The target was a bacterial DUF2849 domain-containing protein.

Target sequence: MAKKTTGLHALTGNLLADGRVVFLAINGGWSDSLDIARLARGENDAAELEAEGAEAVRANVIVDPYLVEVEVGQGQLVPVELRERMRIRGPSVNLEFNSRPNGQAAIAA

Starting nanobody, numbered sequentially along the chain: EVQLVESGGGLVQAGGSLRLSCVASGIDVDLINLAWYRQPPGNERDWVATIGLQKTQYADSVKGRFTVSRDNAKNTLYLQMNSLEPEDTATYYCWDDLNNIWGQGTLVTVSS

Co-folded model of the target and the binder:
């Protein structure tokens, strides 16, 4: 059912440690921000992202990796589908836990 | 076709500063995520900094010394490098995340 990807994609998943929604970042780490996510624009690049996801599962860093289509809107990257936009704002945000995700930059924009 | 061309490298003494430029053509720098990498002599490329659409991120080894910025009017990404150390010696590359395109690199040599 999934057709070949024809748009712009990022690799998402959930951190094994705390369940947070994350994306594979340009630096090779995982971030809760799409703004620095590594992108794929074709089957070969998408396969590279999926391979990184499989490796991260094997290393017990994330669970349930999958490609999510994204677009540039109003100067930022956002998921194309509404349910994915809701997912990054939803209950996976750990408001009660005081843990820091790996890969989070110290510098605010 | 998208091209990235780095410039601004050279020889500088430790403690000095350089500003590298990455001029883009075929795409607008304000619409893409861009990154700087560096390849020290005899080593693999290491990530240095990312400038996303709204956020920046730096490798720990360069935080506080390096700053990325973009100039949309010149379609150019900059890397301002201050307080340079010999360990910063490398060929510096800019990279376009959206198209997976690299520049040709510019050599920075920091002498002690």
């Amino acid at each position: 059912m999934a057709k070949k990807t024809t748009g712009l994609h990022a690799l998402t998943g959930n951190l094994l440690a705390d369940g947070r929604v994350v994306f594979l970042a340009i630096n090779g780490g995982w971030s809760d921000s799409l703004d620095i996510a590594r992108l794929a624009r074709g089957e070969n690049d998408a396969a590279e992202l999926e391979a990184e996801g499989a490796e991260a599962v094997r290393a017990n860093v994330i669970v349930d990796p999958y490609l999510v289509e994204v677009e540039v809107g109003q100067g930022q990257l956002v998921p194309v589908e509404l349910r994915e936009r809701m997912r990054i704002r939803g209950p996976s945000v750990n408001l009660e836990f005081n843990s820091r995700p790996n890969g989070q930059a110290a510098i605010a924009a | 076709e998208v091209q990235l061309v780095e410039s601004g490298g050279g020889l500088v003494q430790a403690g000095g500063s350089l500003r590298l430029s990455c001029v883009a053509s075929g795409i607008d720098v304000d619409l893409i995520n861009l990154a700087w990498y560096r390849q020290p002599p005899g080593n693999e490329r290491d990530w240095v900094a990312t400038i996303g659409l709204q956020k920046t991120q730096y490798a720990d080894s360069v935080k506080g010394r390096f700053t990325v910025s973009r100039d949309n009017a010149k379609n150019t990404l900059y890397l301002q490098m201050n307080s340079l150390e010999p360990e910063d010696t490398a060929t510096y590359y800019c990279w376009d995340d959206l198209n997976n395109i690299w520049g040709q690199g510019t050599l920075v040599t920091v002498s002690s």

All structures and binding effects described here were predicted by computation, and none was measured in an experiment.

The first candidate, A35V in the nanobody's CDR1, ranked far lower than the starting design, which served as the reference. The alanine had only grazed the target's I26, and with valine the complex could not be modelled reliably. Such a light contact did not necessarily mean there was room for a branched side chain.

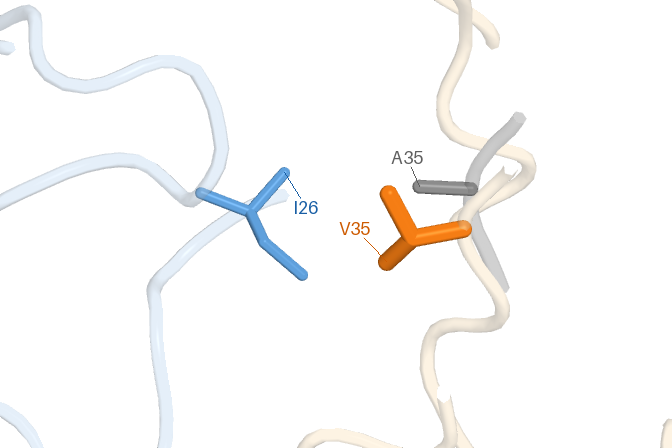
A35V beside the target's I26, with the old side chain in gray, the new one in orange and target residues in blue. Each close-up shows one of several predicted models, with close polar atoms joined by dashes; some don't hold up in repeat predictions, and the text doesn't count them.

With D97T in CDR3, computed binding went down. The aspartate had rested against I26, R38 and L39 in the target's loops and hydrogen-bonded to the backbone of L39. Threonine, which branches closer to the main chain, gave no dependable structure and may have fitted this spot less well.

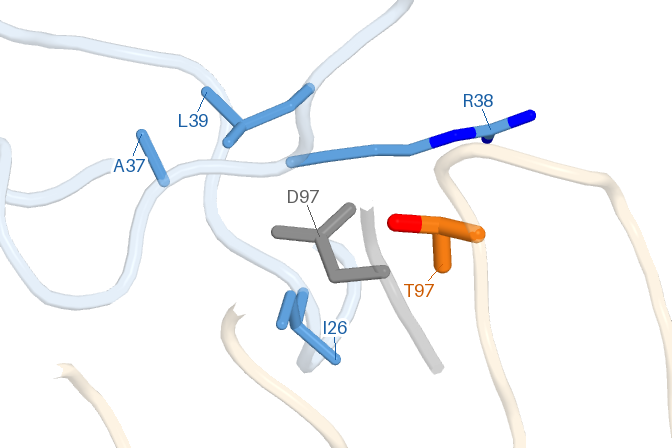
D97T with target residues I26, A37, R38 and L39.

A35N was predicted to diminish binding sharply. Where alanine had brushed the target's I26, the polar asparagine left the binding mode uncertain. Like valine, it is larger than alanine, which suggested that space was limited.

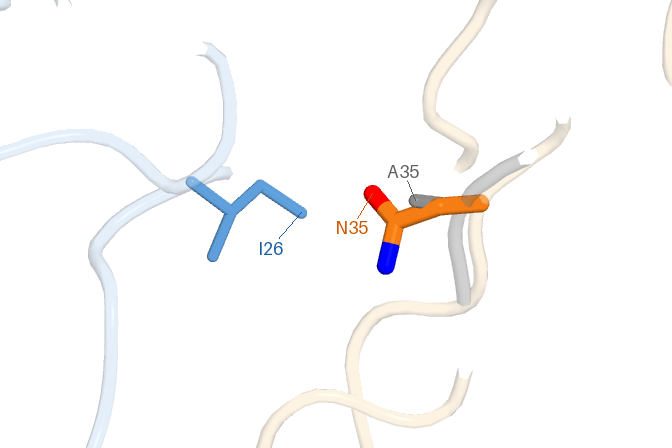
A35N next to the target's I26.

In CDR2, T50A ranked far below the reference. The threonine had lain against both I26 and I36 of the target, and no convincing complex emerged with alanine. Shortening the side chain probably removed useful contact with these hydrophobic residues.

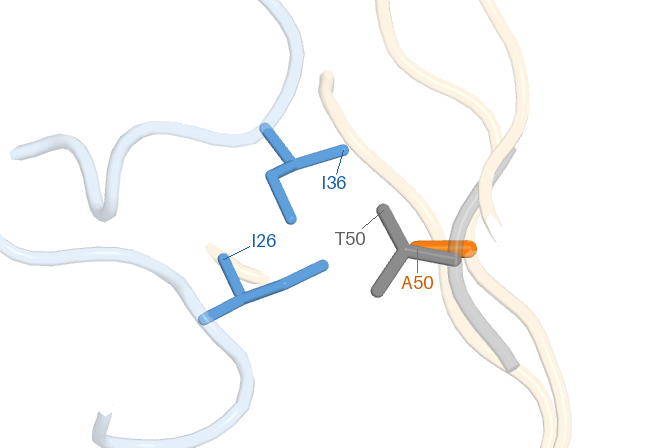
T50A with the target's I26 and I36.

Computed binding went up with D97N. Asparagine kept the contacts with the target's I26, R38 and L39, including the hydrogen bond to the L39 backbone, and added a bond to the backbone of A37. It has nearly the shape of aspartate, but its neutral amide can donate hydrogen bonds as well as accept them, which likely suited this exposed main chain. The candidate became the reference.

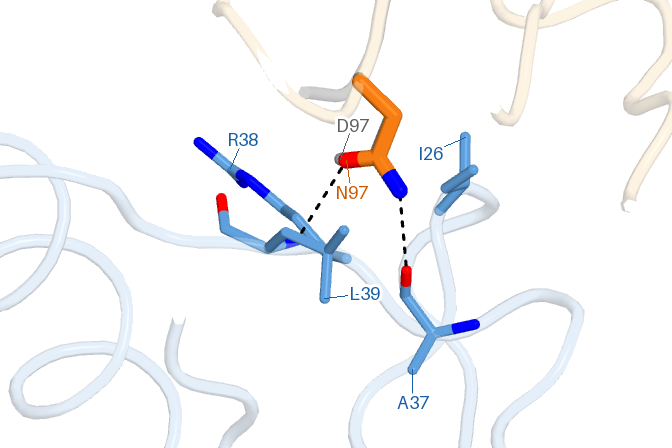
D97N among target residues I26, A37, R38 and L39.

The next candidate paired G52D in CDR2 with L98I in CDR3 and ranked much lower. G52 had been in faint contact with the target's D35, while L98 had touched L8 and L39 and bonded to R41 through its own backbone. The new complex was too uncertain to read. An aspartate near D35 could have caused charge repulsion, but neither substitution could be blamed alone.

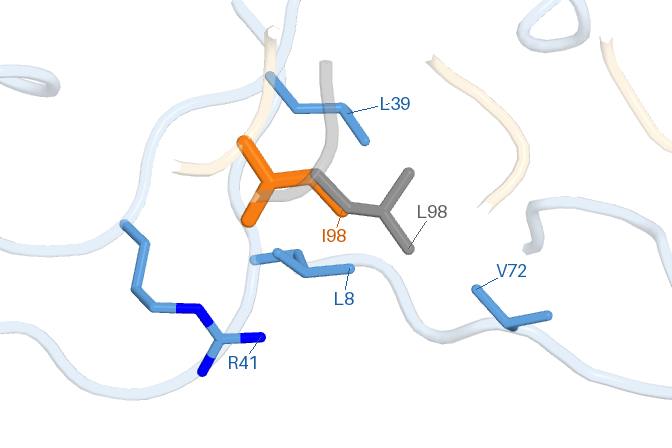
L98I with target residues L8, L39, R41 and V72.

Together, G52H and Q57M in CDR2 were predicted to diminish binding. Histidine made fuller contact with the target's D35, methionine kept glutamine's contact with I36, and the nanobody's K55 gained a salt bridge to D35. However, the backbones of the nanobody's L53 and Q54 lost their hydrogen bonds to D35, and its T50 lost touch with I36. The added bulk at position 52 may have displaced the loop, though the methionine could also have contributed.

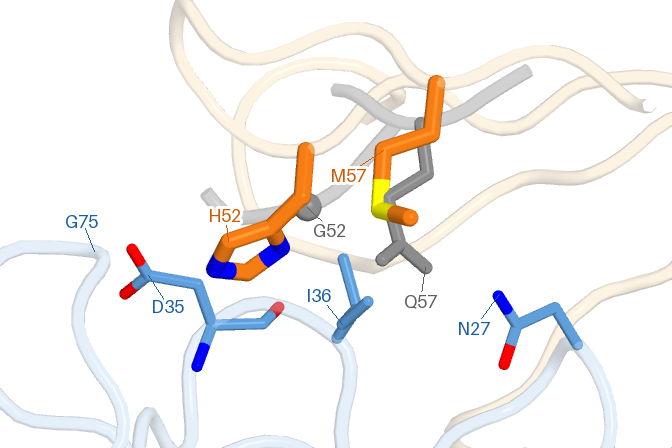
G52H and Q57M with target residues N27, D35, I36 and G75.

Combining L31T in CDR1 with W95T in CDR3 sent computed binding steeply down. L31 had only skimmed the target's V72, whereas W95 had leaned on I26. The candidate yielded no trustworthy structure. Losing a large aromatic surface beside an isoleucine was a plausible cause, although the two effects were not separated.

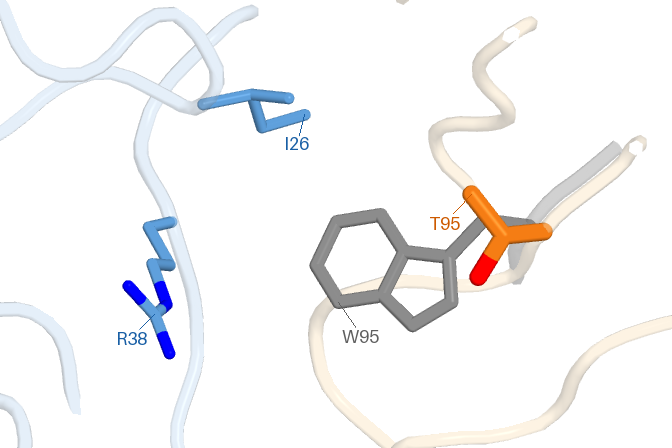
W95T near the target's I26 and R38, with the variant laid onto the earlier design's pose.

V29S in CDR1 left computed binding about where it was. Neither valine nor serine held a steady contact with the target. Nearby, the nanobody's I32 picked up the target's V72 and L77, and its N33 bonded to the backbone of A37, but these gains brought no clear benefit. The substitution was not kept.

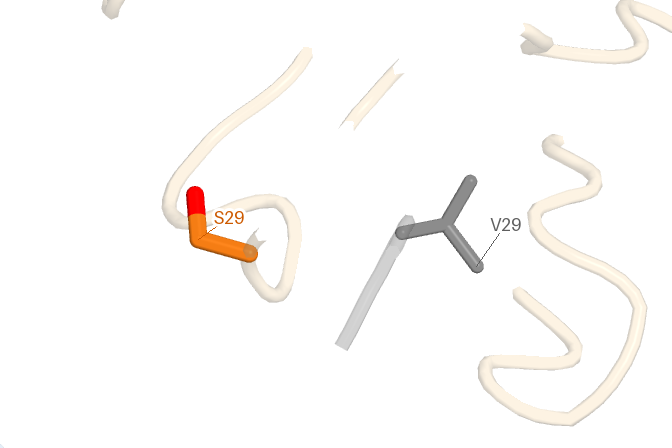
V29S, with the old binder laid onto the new pose and no target residue close enough to draw.

A candidate carrying A35N and the CDR2 substitution L53D ranked far lower. N35 still only brushed the target's I26. D53 kept the backbone bond to the target's D35 and added a hydrogen bond to Q76, but lost leucine's contact with G75. Elsewhere contacts were reshuffled: the nanobody's K55 gained a salt bridge to the target's D32, for instance, while framework Y37 lost its bond to the I26 backbone. Since A35N had already fared badly, the result said little about L53D itself.

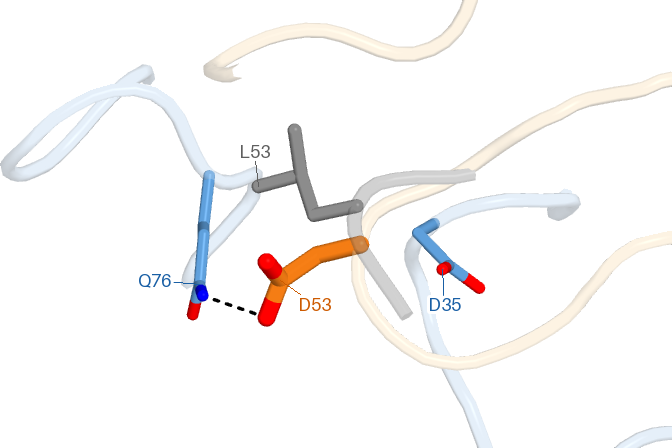
L53D with the target's D35 and Q76, the old binder laid onto the new pose.

G52Y on its own was predicted to diminish binding greatly. Glycine had sat just within reach of the target's D35, and with tyrosine the model found no reliable arrangement. Aspartate, histidine and tyrosine had now all appeared here in lower-ranked candidates, suggesting that CDR2 needed glycine's small size or backbone freedom to approach D35.

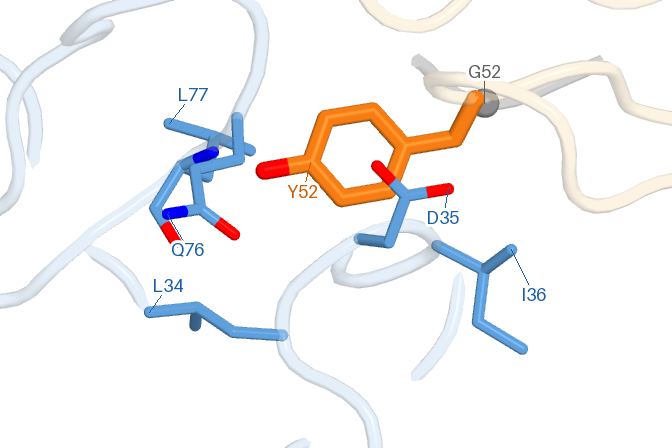
G52Y near target residues L34, D35, I36, Q76 and L77, with the variant laid onto the earlier design's pose.

Computed binding fell a long way with Q57S. Glutamine had stretched across to the target's I36, and the serine candidate could not be placed with confidence. Serine is also polar, but was probably too short to make that contact.

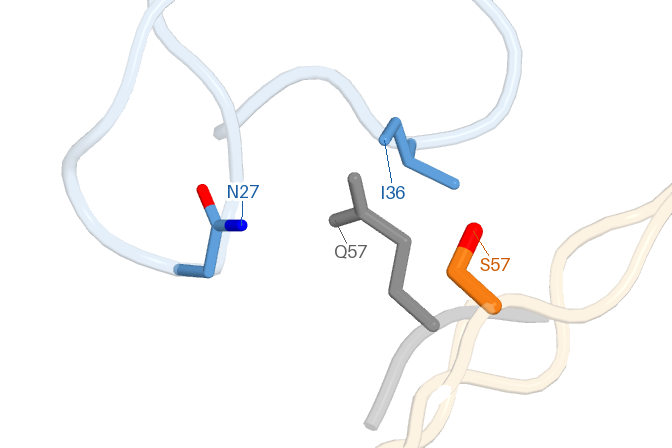
Q57S with the target's N27 and I36.

A35P also ranked far beneath the reference. Alanine's light touch on the target's I26 gave way to an unresolved binding mode. Proline removes a backbone hydrogen-bond donor and could have distorted the nanobody locally. With valine and asparagine faring poorly too, the position appeared to tolerate little change in size or shape.

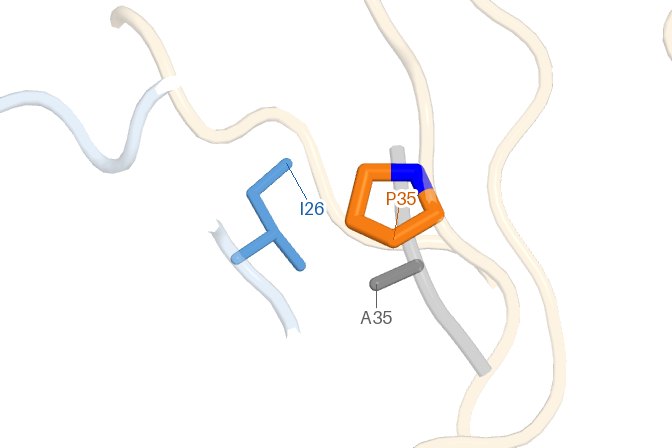
A35P beside the target's I26.

For Q57R, the prediction was a large drop in binding. Arginine had the length to replace glutamine against the target's I36, yet it produced no credible complex. Reach alone was apparently not enough, and the bulkier, charged tip may have been hard to accommodate.

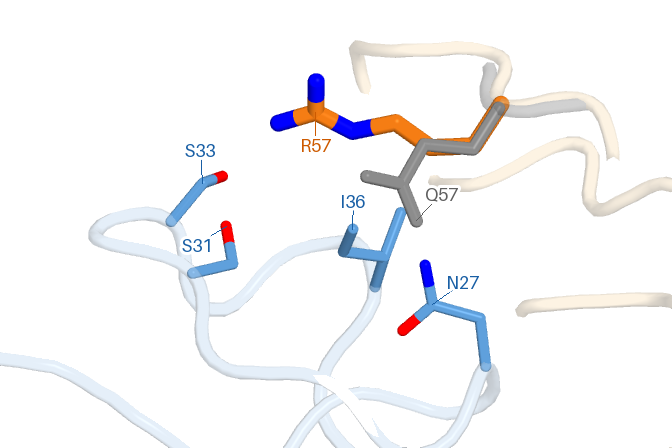
Q57R with target residues N27, S31, S33 and I36.

N33S in CDR1 was predicted to boost binding. Serine preserved asparagine's hydrogen bond to the backbone of the target's D35. Elsewhere, the nanobody's L98 came to rest against R41, and its K55 stopped lying against D35. Making the same bond with a smaller side chain may have eased the fit, though the contacts did not clearly explain the gain. This candidate became the reference, carrying D97N with it.

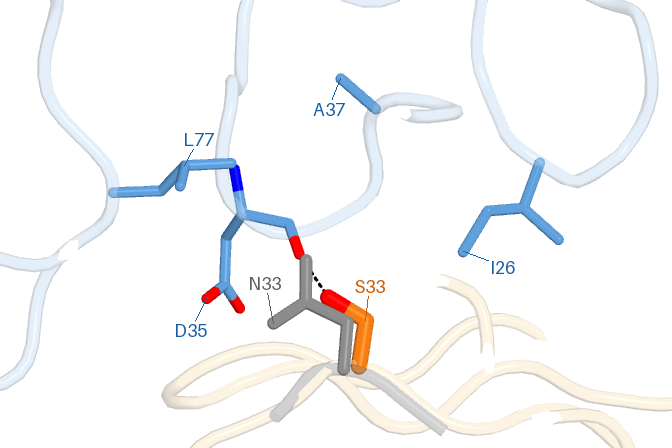
N33S with target residues I26, D35, A37 and L77.

Adding L98V and N100Q in CDR3 gave a candidate that ranked higher. Leucine had touched the target's L8 and R41, whereas valine met L77 on a strand and bonded to R41 through its backbone. At position 100, asparagine's hydrogen bond to the target's helical D45 disappeared, and the longer glutamine lay against L8 and R41 and bonded to the L39 backbone.

The whole nanobody shifted as well. Its I32 gained the target's V72 and G75, and its K55 formed a salt bridge with D32 while losing a backbone bond to D35. Its Y37 and T50 both let go of I26. The improvement could have come from either substitution or from the pair, and both were kept in the new reference.

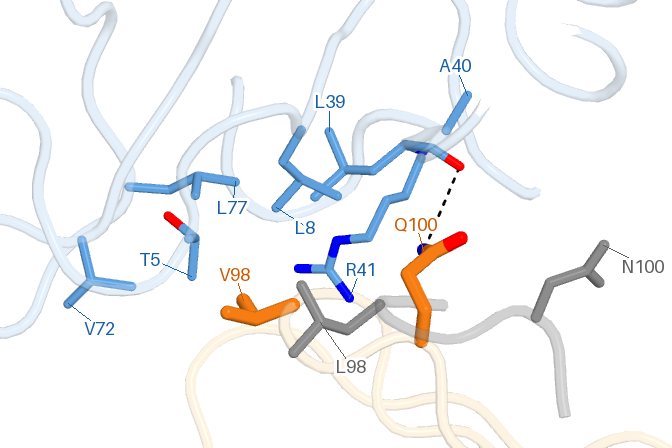
L98V and N100Q among target residues that include L8, L39, R41 and L77.

Q54E in CDR2 together with N97A drove computed binding far down, and the modelled complex was unreliable. Q54 had used its backbone to bond to the target's D35, while N97 had contacted I26 and L39 and bonded to the main chain at A37 and L39. Glutamate brought negative charge near an aspartate and alanine removed the amide, so either could have been costly.

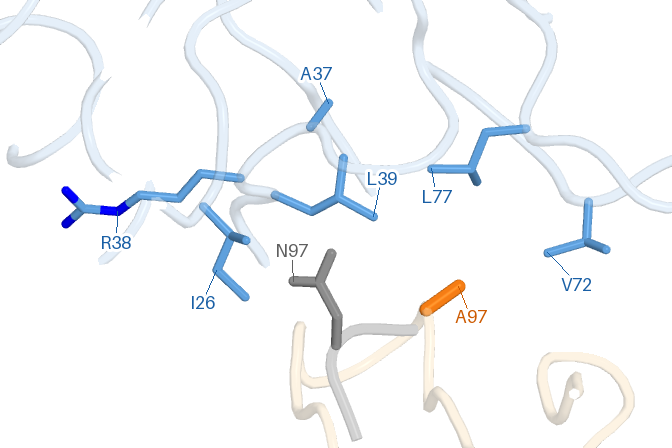
N97A with target residues that include I26, A37, R38 and L39.

The CDR2 pair L53T and Q57Y ranked much lower. Threonine retained leucine's contacts with the target's D35 and Q76 and added another hydrogen bond to D35. Tyrosine lay against D35 and I36 but lacked the bond that glutamine made to N27 in this reference. The nanobody moved, its T50 left I36, and its K55 lost both the salt bridge to D32 and contact with the target's S33. These losses may have outweighed the new contacts, with each substitution's share unknown.

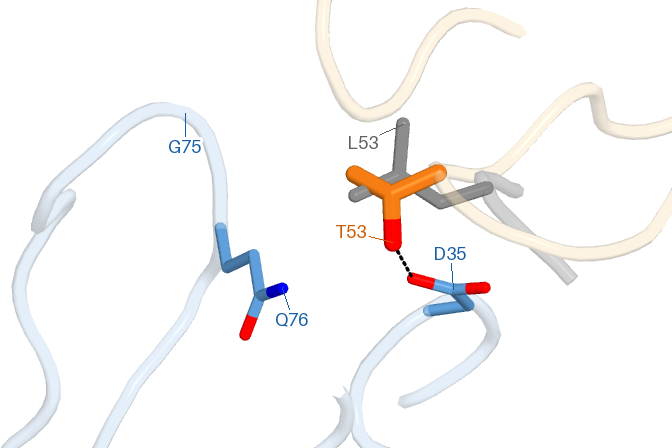
L53T with the target's D35, G75 and Q76.

N97Y was predicted to diminish binding severely. Asparagine had nestled against the target's I26 and L39 while bonding to the A37 and L39 backbone, and tyrosine gave no dependable structure. The ring was probably too large, and it could not reproduce the amide's hydrogen bonding.

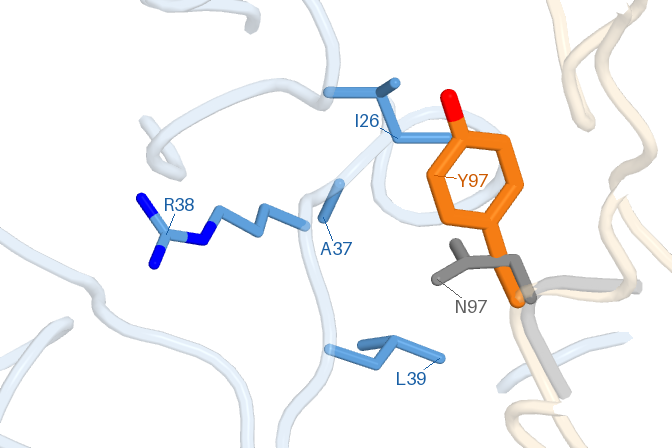
N97Y near target residues I26, A37, R38 and L39, with the variant laid onto the earlier design's pose.

The best design carried N33S, D97N, L98V and N100Q. It ranked far higher than the start, and its interface was predicted with confidence.

Final sequence: EVQLVESGGGLVQAGGSLRLSCVASGIDVDLISLAWYRQPPGNERDWVATIGLQKTQYADSVKGRFTVSRDNAKNTLYLQMNSLEPEDTATYYCWDNVNQIWGQGTLVTVSS

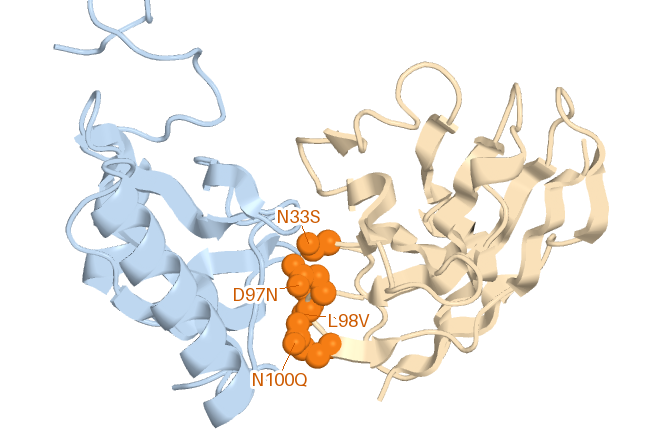
The final complex, with the target in pale blue, the nanobody in pale orange and the side chains that differ from the start as orange spheres.

Overall, the predictions favored a binder that made closely fitted hydrogen bonds to the target's loop from D35 to R41. Compact polar side chains suited its exposed backbone: serine at nanobody position 33 for D35, and asparagine at 97 for A37 and L39. Glutamine at 100, favored together with valine at 98, also reached L39. The nanobody's own backbone bonded to D35 at positions 53 and 54, and to R41 at 98 and 99.

Around that core, the nanobody's hydrophobic I32 and V98 covered the target's surface near V72 and L77, and its K55 supplied a positive charge for D32. The target's I36 was best served by threonine at position 50 and glutamine at 57, where the amide also bonded to N27.

The predictions argued against replacing the nanobody's small A35 and G52, trimming T50, making Q57 much shorter or bulkier, or giving up the amide at 97. Extra contacts did not reliably help, and several candidates that gained them while disturbing the existing fit ranked lower.